Antibody Fv recognition of a 4Fe-4S dicluster protein

Target, a 4Fe-4S dicluster domain-containing protein from Comamonadaceae: MPDHLSKRTAVLPVIARNLCTGCGWCVAACPDHLLVLEVDGQRRKAAELPRPELCPGCGKCLPVCNFRAIRLVKRSAQVPAGGP

Starting Fv, numbered sequentially along each chain: VH: QVQLQQSGAEVKKPGSSVKVSCKASGGSSNSPYISWVRQAPGQGLEWMGGIFITRGAPNYAQKFQGRVTITADESTSTAYMELSSLRSEDTAVYYCAQEDDSFEALDYWGKGTLVTVSS VL: SYVLTQPPSASGTPGQRVAISCSGSNSNIGVLFVHWYQQLPGAAPKLLIYSDNSRASGVPDRFSGSNSGTSASLAISRLQSEDEADYYCAALDLGSYGWVFGGGTKVTVL

Modelled complex:
Amino acid sequence: MPDHLSKRTAVLPVIARNLCTGCGWCVAACPDHLLVLEVDGQRRKAAELPRPELCPGCGKCLPVCNFRAIRLVKRSAQVPAGGP
Amino acid sequence: QVQLQQSGAEVKKPGSSVKVSCKASGGSSNSPYISWVRQAPGQGLEWMGGIFITRGAPNYAQKFQGRVTITADESTSTAYMELSSLRSEDTAVYYCAQEDDSFEALDYWGKGTLVTVSS
Amino acid sequence: SYVLTQPPSASGTPGQRVAISCSGSNSNIGVLFVHWYQQLPGAAPKLLIYSDNSRASGVPDRFSGSNSGTSASLAISRLQSEDEADYYCAALDLGSYGWVFGGGTKVTVL
Repeated sequence: MPDHLSKRTAVLPVIARNLCTGCGWCVAACPDHLLVLEVDGQRRKAAELPRPELCPGCGKCLPVCNFRAIRLVKRSAQVPAGGP
Repeated sequence: QVQLQQSGAEVKKPGSSVKVSCKASGGSSNSPYISWVRQAPGQGLEWMGGIFITRGAPNYAQKFQGRVTITADESTSTAYMELSSLRSEDTAVYYCAQEDDSFEALDYWGKGTLVTVSS
Repeated sequence: SYVLTQPPSASGTPGQRVAISCSGSNSNIGVLFVHWYQQLPGAAPKLLIYSDNSRASGVPDRFSGSNSGTSASLAISRLQSEDEADYYCAALDLGSYGWVFGGGTKVTVL
């Protein structure tokens, strides 16, 4: 059953910190302002999605990432049984 | 319709290098991503890496890190894959494939380039 | 070895249904979409099923995809002689941040 629009709403972005350069294009591209730049303990700046429950899964952050650091992951796979 | 035109077959000696080209045309994407996938005789498919034609650093599969160099020339819409220190087990058909628009799949494939490494 | 596990072969007679399994993990099939490719003898792979269960343009409806947990399946109903080919499952993988493939399944039409 081809339903490409419904599959987009069933996903969220996950950022690979080791590929992310901290350029901020995905932060600028997010219409709901849900992505932020955070610095880890090794002073590496990378994008993060701190409130994944608010993300609509629109995918607008993917095409702006030159380093392919962002993957769309299925939401059902991200919700552990018995989690918060 | 995306078309991927690859360079012709090559015969190489062990220890040498090979550089395969892949020219992309006919697509509507502003920034095509070209992946390289190889297939040794009688074997399956193996992803090597990829690159945006217009931007970004290449991505490499860990197995090939250090031996593969992937580059692109935006003015000709052409991606290149160079594999160095060739061994007989590098004999394979080398495919390029394009992800487009939604990054859903490897939608479009070249016809492949046979690289034969013989002593 | 291949990250995704497929049976090496499957067979059927014309009109039968053949199913091909693809076993992965929570770093690929369990969290990301599965795609299926058909490779006819001497040809490049061709996209058959994308995003778990969507048919590529021109693919007949006797090809279908499904998945559960970390496994996926390609089914070919009303098997025909032209379906004799190798079939590969594929997914992106969070561990390697690249594509992973199954080893392929040779379908023979008896």

All structures and changes in binding described here were computed, not measured.

1. Carrying heavy-chain p.Tyr33Leu and light-chain p.Ser51Arg, the binder was predicted to bind far worse than the starting design. Tyr33 had rested against target Arg68, while Ser51 had touched target Lys7 and hydrogen-bonded to it through its backbone. An arginine might repel that lysine, but the variant could not be reliably placed, leaving the cause open.

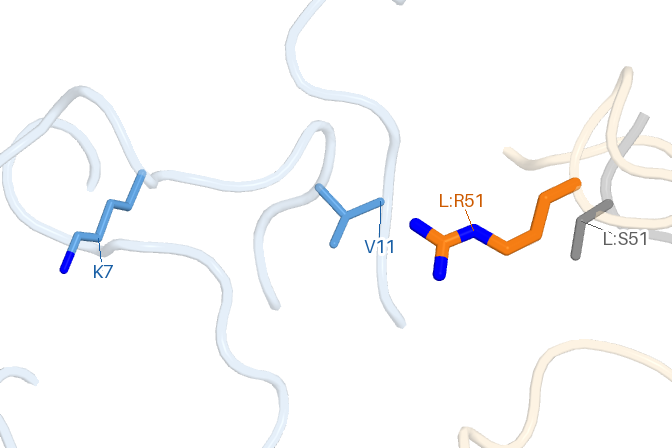
Light-chain p.Ser51Arg with target Lys7 and Val11; close-ups show old side chains in gray, new ones in orange and target residues in blue. Throughout, dashed lines are the polar contacts of just the one model drawn; the discussion ignores those that don't recur across predictions.

2. By the model's reckoning, the heavy-chain p.Ala57Pro and p.Glu99Gly variant was a far weaker binder than the current lead, still the starting design. Ala57 had only grazed target Asn66, whereas Glu99 had formed a salt bridge with target Arg68. Losing that charge pair was a plausible cause, though proline could also have distorted CDR-H2. No dependable pose emerged.

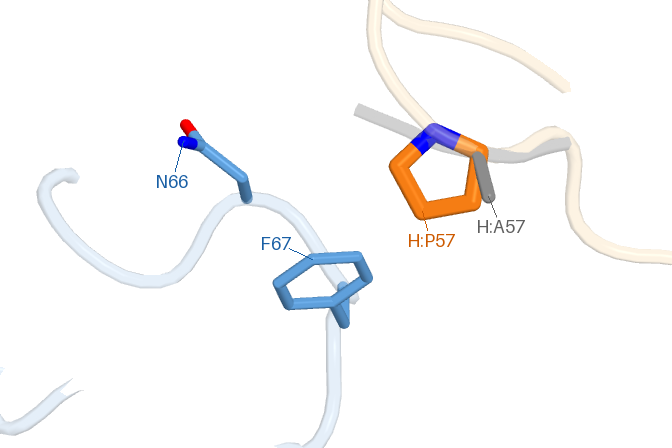
Heavy-chain p.Ala57Pro, laid onto the earlier pose, with target Asn66 and Phe67.

3. Per the model, light-chain p.Phe33Ile probably lowered affinity. The CDR-L1 ring had lain against target Lys7, Val11 and Lys74; isoleucine met Leu72 instead. The pose shifted, and heavy-chain Arg55 lost its hydrogen bond to the target Pro63 backbone. A compact, branched side chain apparently could not replace the broad ring.

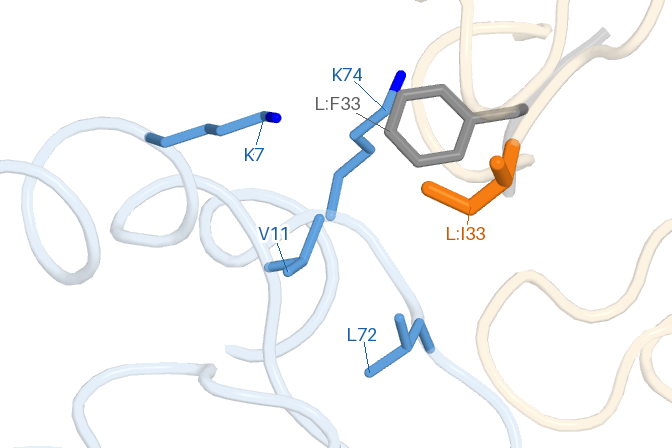
Light-chain p.Phe33Ile with target Lys7, Val11, Leu72 and Lys74.

4. The heavy-chain p.Asp101Leu variant was predicted to bind better and became the current lead. Aspartate had made no lasting contact from CDR-H3, but leucine settled against target Pro63, and heavy-chain Glu104 gained contact with target Leu62. This nonpolar helical patch seemed to prefer an uncharged neighbor.

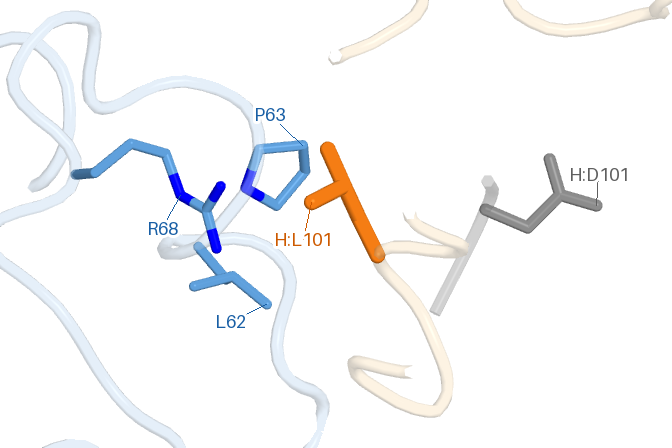
Heavy-chain p.Asp101Leu with target Leu62, Pro63 and Arg68, the old binder laid onto the variant's pose.

5. Carrying light-chain p.Ser54Tyr and p.Tyr97Phe, the binder was predicted to bind better, and both mutations were kept. Tyr54 merely brushed target Ser6, where serine had made no steady contact. In CDR-L3, Phe97 lost a backbone hydrogen bond to target Arg71 but added Ala69 and Ile70 to its packing on Ala16, Leu19 and Arg71. Heavy-chain Glu99 and Glu104 gained salt bridges to Arg71. Shedding the hydroxyl may have suited this largely nonpolar surface, although neither mutation was tested alone.

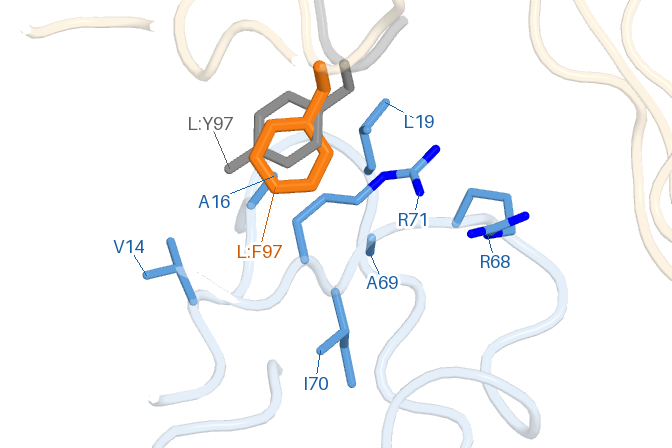
Light-chain p.Tyr97Phe with target Ala16, Leu19, Ala69, Ile70 and Arg71.

6. By the model's reckoning, heavy-chain p.Glu104Gln with light-chain p.Phe33His made a far weaker binder than the current lead. Glutamine kept a hydrogen bond to the target Leu72 backbone but lost the Arg71 salt bridge and the packing on Leu62, Arg71 and Leu72. The more polar histidine retained target Lys74 but not Val11. Either loss could have mattered.

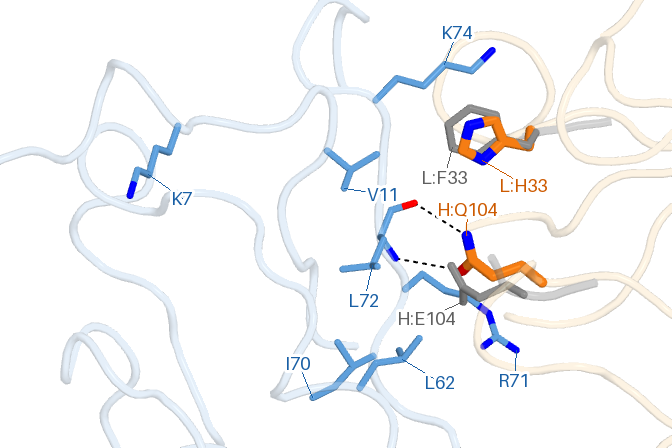
Heavy-chain p.Glu104Gln and light-chain p.Phe33His with target Val11, Leu62, Arg71, Leu72 and Lys74.

7. Per the model, heavy-chain p.Leu101Asn with light-chain p.Phe33Tyr, p.Tyr54Ser and p.Phe97Tyr probably lowered affinity sharply. Asn101 and Tyr33 kept their predecessors' target partners, and position 54 had little contact to lose. Tyr97 regained its backbone hydrogen bond but packed only on target Leu19, while heavy-chain Glu99 lost its bridge to target Arg71. This reversal of step 5 suggested, without isolating, a preference for phenylalanine.

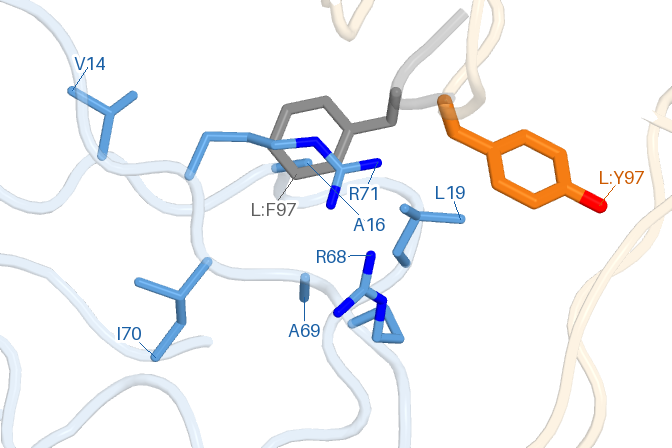
Light-chain p.Phe97Tyr with target Ala16, Leu19, Ala69, Ile70 and Arg71.

8. The variant combining heavy-chain p.Tyr33Arg with light-chain p.Tyr50Phe, p.Leu92Ala and p.Leu94Val was dropped, its predicted binding far worse. The original residues had touched target Arg68, Pro2, Arg71 and Val73, respectively. Placing arginine beside Arg68 and shortening the leucines could each have hurt, but the modelled complex was too uncertain to tell.

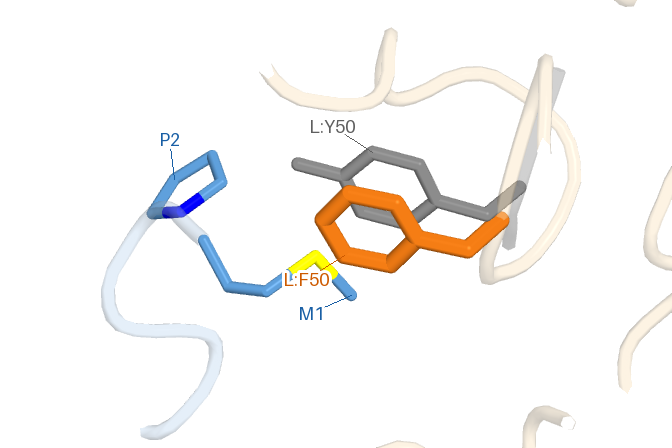
Light-chain p.Tyr50Phe with target Met1 and Pro2.

9. Carrying heavy-chain p.Asp100Tyr and p.Glu104Asp, the binder was expected to bind far worse than the current lead. Neither residue at position 100 engaged the target steadily. Asp104 preserved the salt bridge to target Arg71 but lost glutamate's packing and its hydrogen bond to the Leu72 backbone. Reach may therefore have mattered alongside charge, although the tyrosine could have contributed.

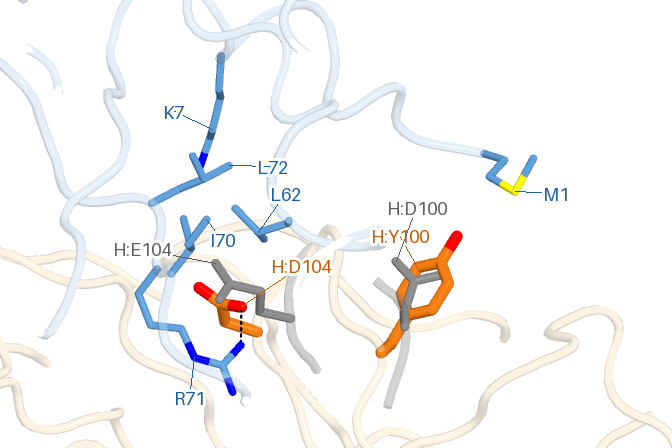
Heavy-chain p.Glu104Asp and p.Asp100Tyr with target Leu62, Arg71 and Leu72.

10. By the model's reckoning, the light-chain p.Val31Arg variant was about as good a binder as the current lead, which stayed in place. Both residues hydrogen-bonded to target Lys74 backbone to backbone, an interaction that asks little of the side chain.

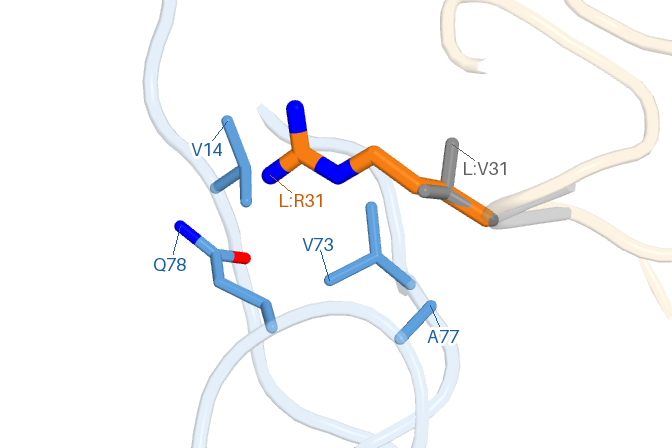
Light-chain p.Val31Arg with target Val14, Val73, Ala77 and Gln78.

11. Per the model, heavy-chain p.Tyr33Asp with light-chain p.Val31Leu probably lowered affinity greatly. Leu31 kept the backbone bond to target Lys74. Asp33 replaced ring packing on target Arg68 with a salt bridge, yet heavy-chain Arg55 and Asn59 lost hydrogen bonds to target Pro63, Asn66 and Phe67. The new charge pair seemed a poor substitute for the ring, though its effect was not isolated.

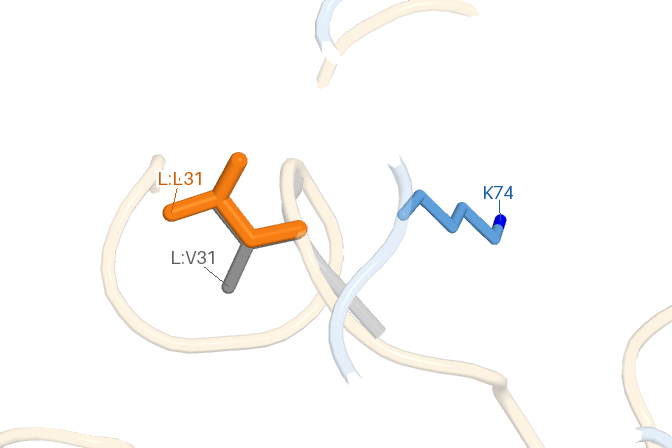
Light-chain p.Val31Leu with target Lys74.

12. The variant with heavy-chain p.Phe52Gly, p.Ser102Pro and p.Asp107Gln and light-chain p.Val31Arg was predicted to bind better and became the current lead. Gly52 gave up packing on target Asn66 and Arg68; heavy-chain Ser31 and Thr54 took over hydrogen bonding to Asn66 from Arg55. Pro102 met target Leu5, where serine had only skimmed Leu72. Gln107 lost a faint contact with target Met1, and Arg31 kept the backbone bond. Removing the ring may have let CDR-H2 resettle while proline added nonpolar contact, but no single mutation could be credited.

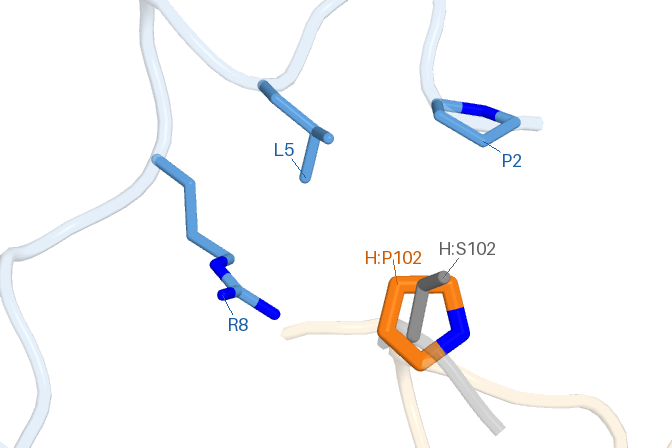
Heavy-chain p.Ser102Pro with target Pro2, Leu5 and Arg8.

13. Carrying light-chain p.Leu92Trp, the binder was predicted to bind worse than the current lead. Tryptophan lay against target Arg71 as leucine had, and heavy-chain Glu104 gained contacts, but light-chain Phe97 lost target Val14, Ile15 and Ile70. The bulky indole probably disturbed its neighbor's packing.

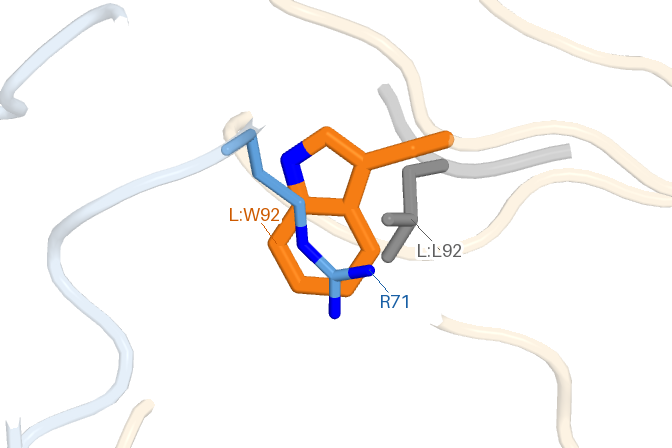
Light-chain p.Leu92Trp with target Arg71.

14. By the model's reckoning, the light-chain p.Phe97Gly variant was a far weaker binder. The ring had covered target Val14, Ile15, Ala16, Leu19, Ala69, Ile70 and Arg71; glycine scarcely reached Leu19. This lone mutation marked the ring as a likely hydrophobic anchor.

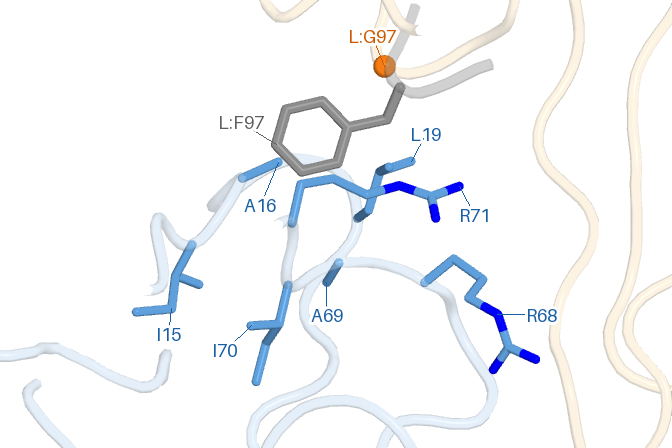
Light-chain p.Phe97Gly with target Ile15, Ala16, Leu19, Ala69, Ile70 and Arg71.

15. Per the model, heavy-chain p.Leu101Asn with light-chain p.Leu32Phe probably left affinity about unchanged, and neither was retained. Asn101 kept target Pro63 and traded Leu62 for a hydrogen bond to Arg68. Phe32 spread from target Val73 onto Arg71 and Leu72, while light-chain Leu94 lost Val73. Gains and losses may have cancelled.

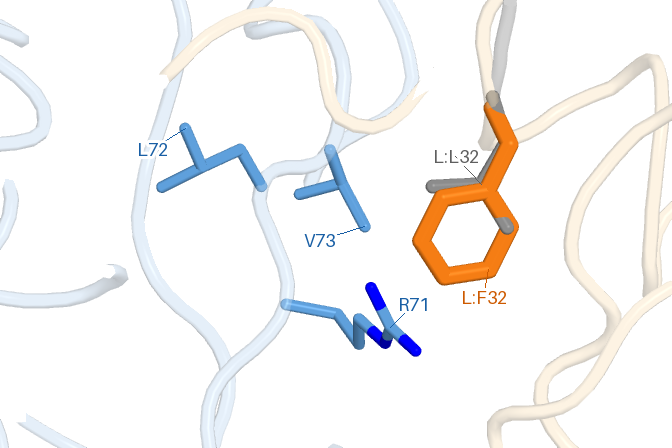
Light-chain p.Leu32Phe with target Arg71, Leu72 and Val73.

16. The light-chain p.Leu94Phe variant was set aside, with worse predicted binding. Its ring kept target Val73 and added Val14, but heavy-chain Phe103 lost target Leu5 and Arg8, and light-chain Phe33 lost target Thr9. Extra bulk here apparently cost packing elsewhere.

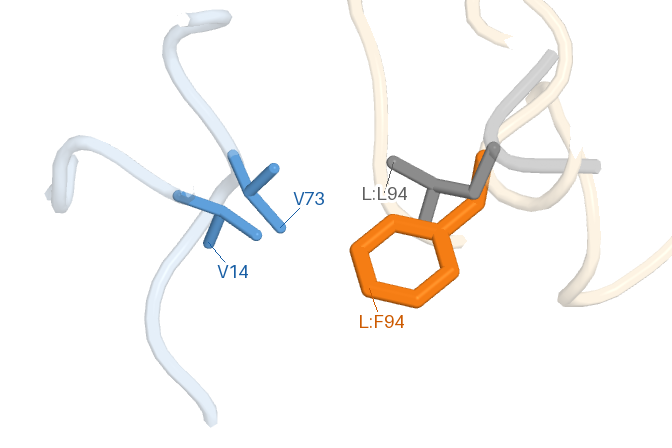
Light-chain p.Leu94Phe with target Val14 and Val73.

17. Carrying heavy-chain p.Gly52Phe and p.Phe103Tyr with light-chain p.Arg31Val and p.Tyr54Ser, the binder was predicted to bind far worse, and its pose shifted. Phe52 packed on target Pro63, Asn66 and Arg68, but heavy-chain Ser31 and Thr54 lost their bonds to Asn66. Tyr103 left target Leu5 and Arg8 for packing and hydrogen bonds along Met1 to His4. Ser54 surrendered tyrosine's packing on target His4 and its bond to the Lys7 backbone, while Val31 added target Ala77. The new contacts seemingly failed to repay those displaced.

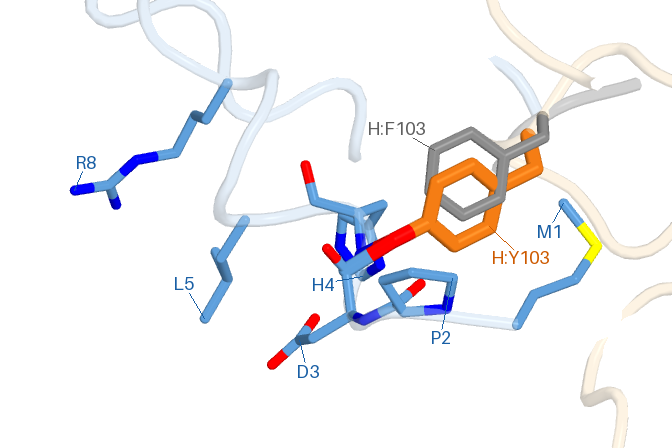
Heavy-chain p.Phe103Tyr with target Met1, Pro2, Asp3, His4, Leu5 and Arg8.

The best design came from step 12 and retained the mutations of steps 4 and 5. It had a confidently modelled interface and far better predicted binding than the start.

Final sequence: VH: QVQLQQSGAEVKKPGSSVKVSCKASGGSSNSPYISWVRQAPGQGLEWMGGIGITRGAPNYAQKFQGRVTITADESTSTAYMELSSLRSEDTAVYYCAQEDLPFEALQYWGKGTLVTVSS VL: SYVLTQPPSASGTPGQRVAISCSGSNSNIGRLFVHWYQQLPGAAPKLLIYSDNYRASGVPDRFSGSNSGTSASLAISRLQSEDEADYYCAALDLGSFGWVFGGGTKVTVL

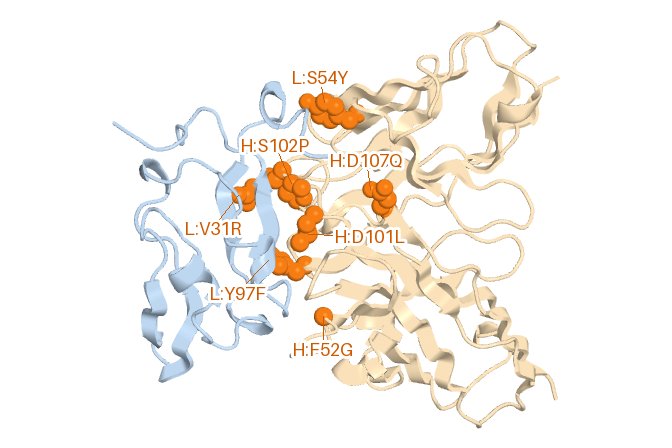
The final complex, with the target pale blue, the binder pale orange and side chains differing from the start as orange spheres.

The predictions favored phenylalanine at light-chain 97 for the nonpolar surface around target Ala16, Leu19 and Ile70, and at light-chain 33 for target Val11 and Lys74. They preferred an uncharged residue such as leucine at heavy-chain 101, against target Pro63. With less certainty, since these mutations came in groups, they favored heavy-chain Glu99 and Glu104 opposite target Arg68 and Arg71, heavy-chain Tyr33 against Arg68, and heavy-chain Gly52 near target Asn66. The same caution applied to heavy-chain Pro102 and Phe103 and light-chain Tyr54 along the target's N-terminal segment. Light-chain 31 bonded through its backbone and accepted valine or arginine. The changes to avoid were replacing the anchoring rings, shortening or neutralizing the glutamates, and enlarging light-chain Leu92 or Leu94 into aromatics that disturbed packing elsewhere.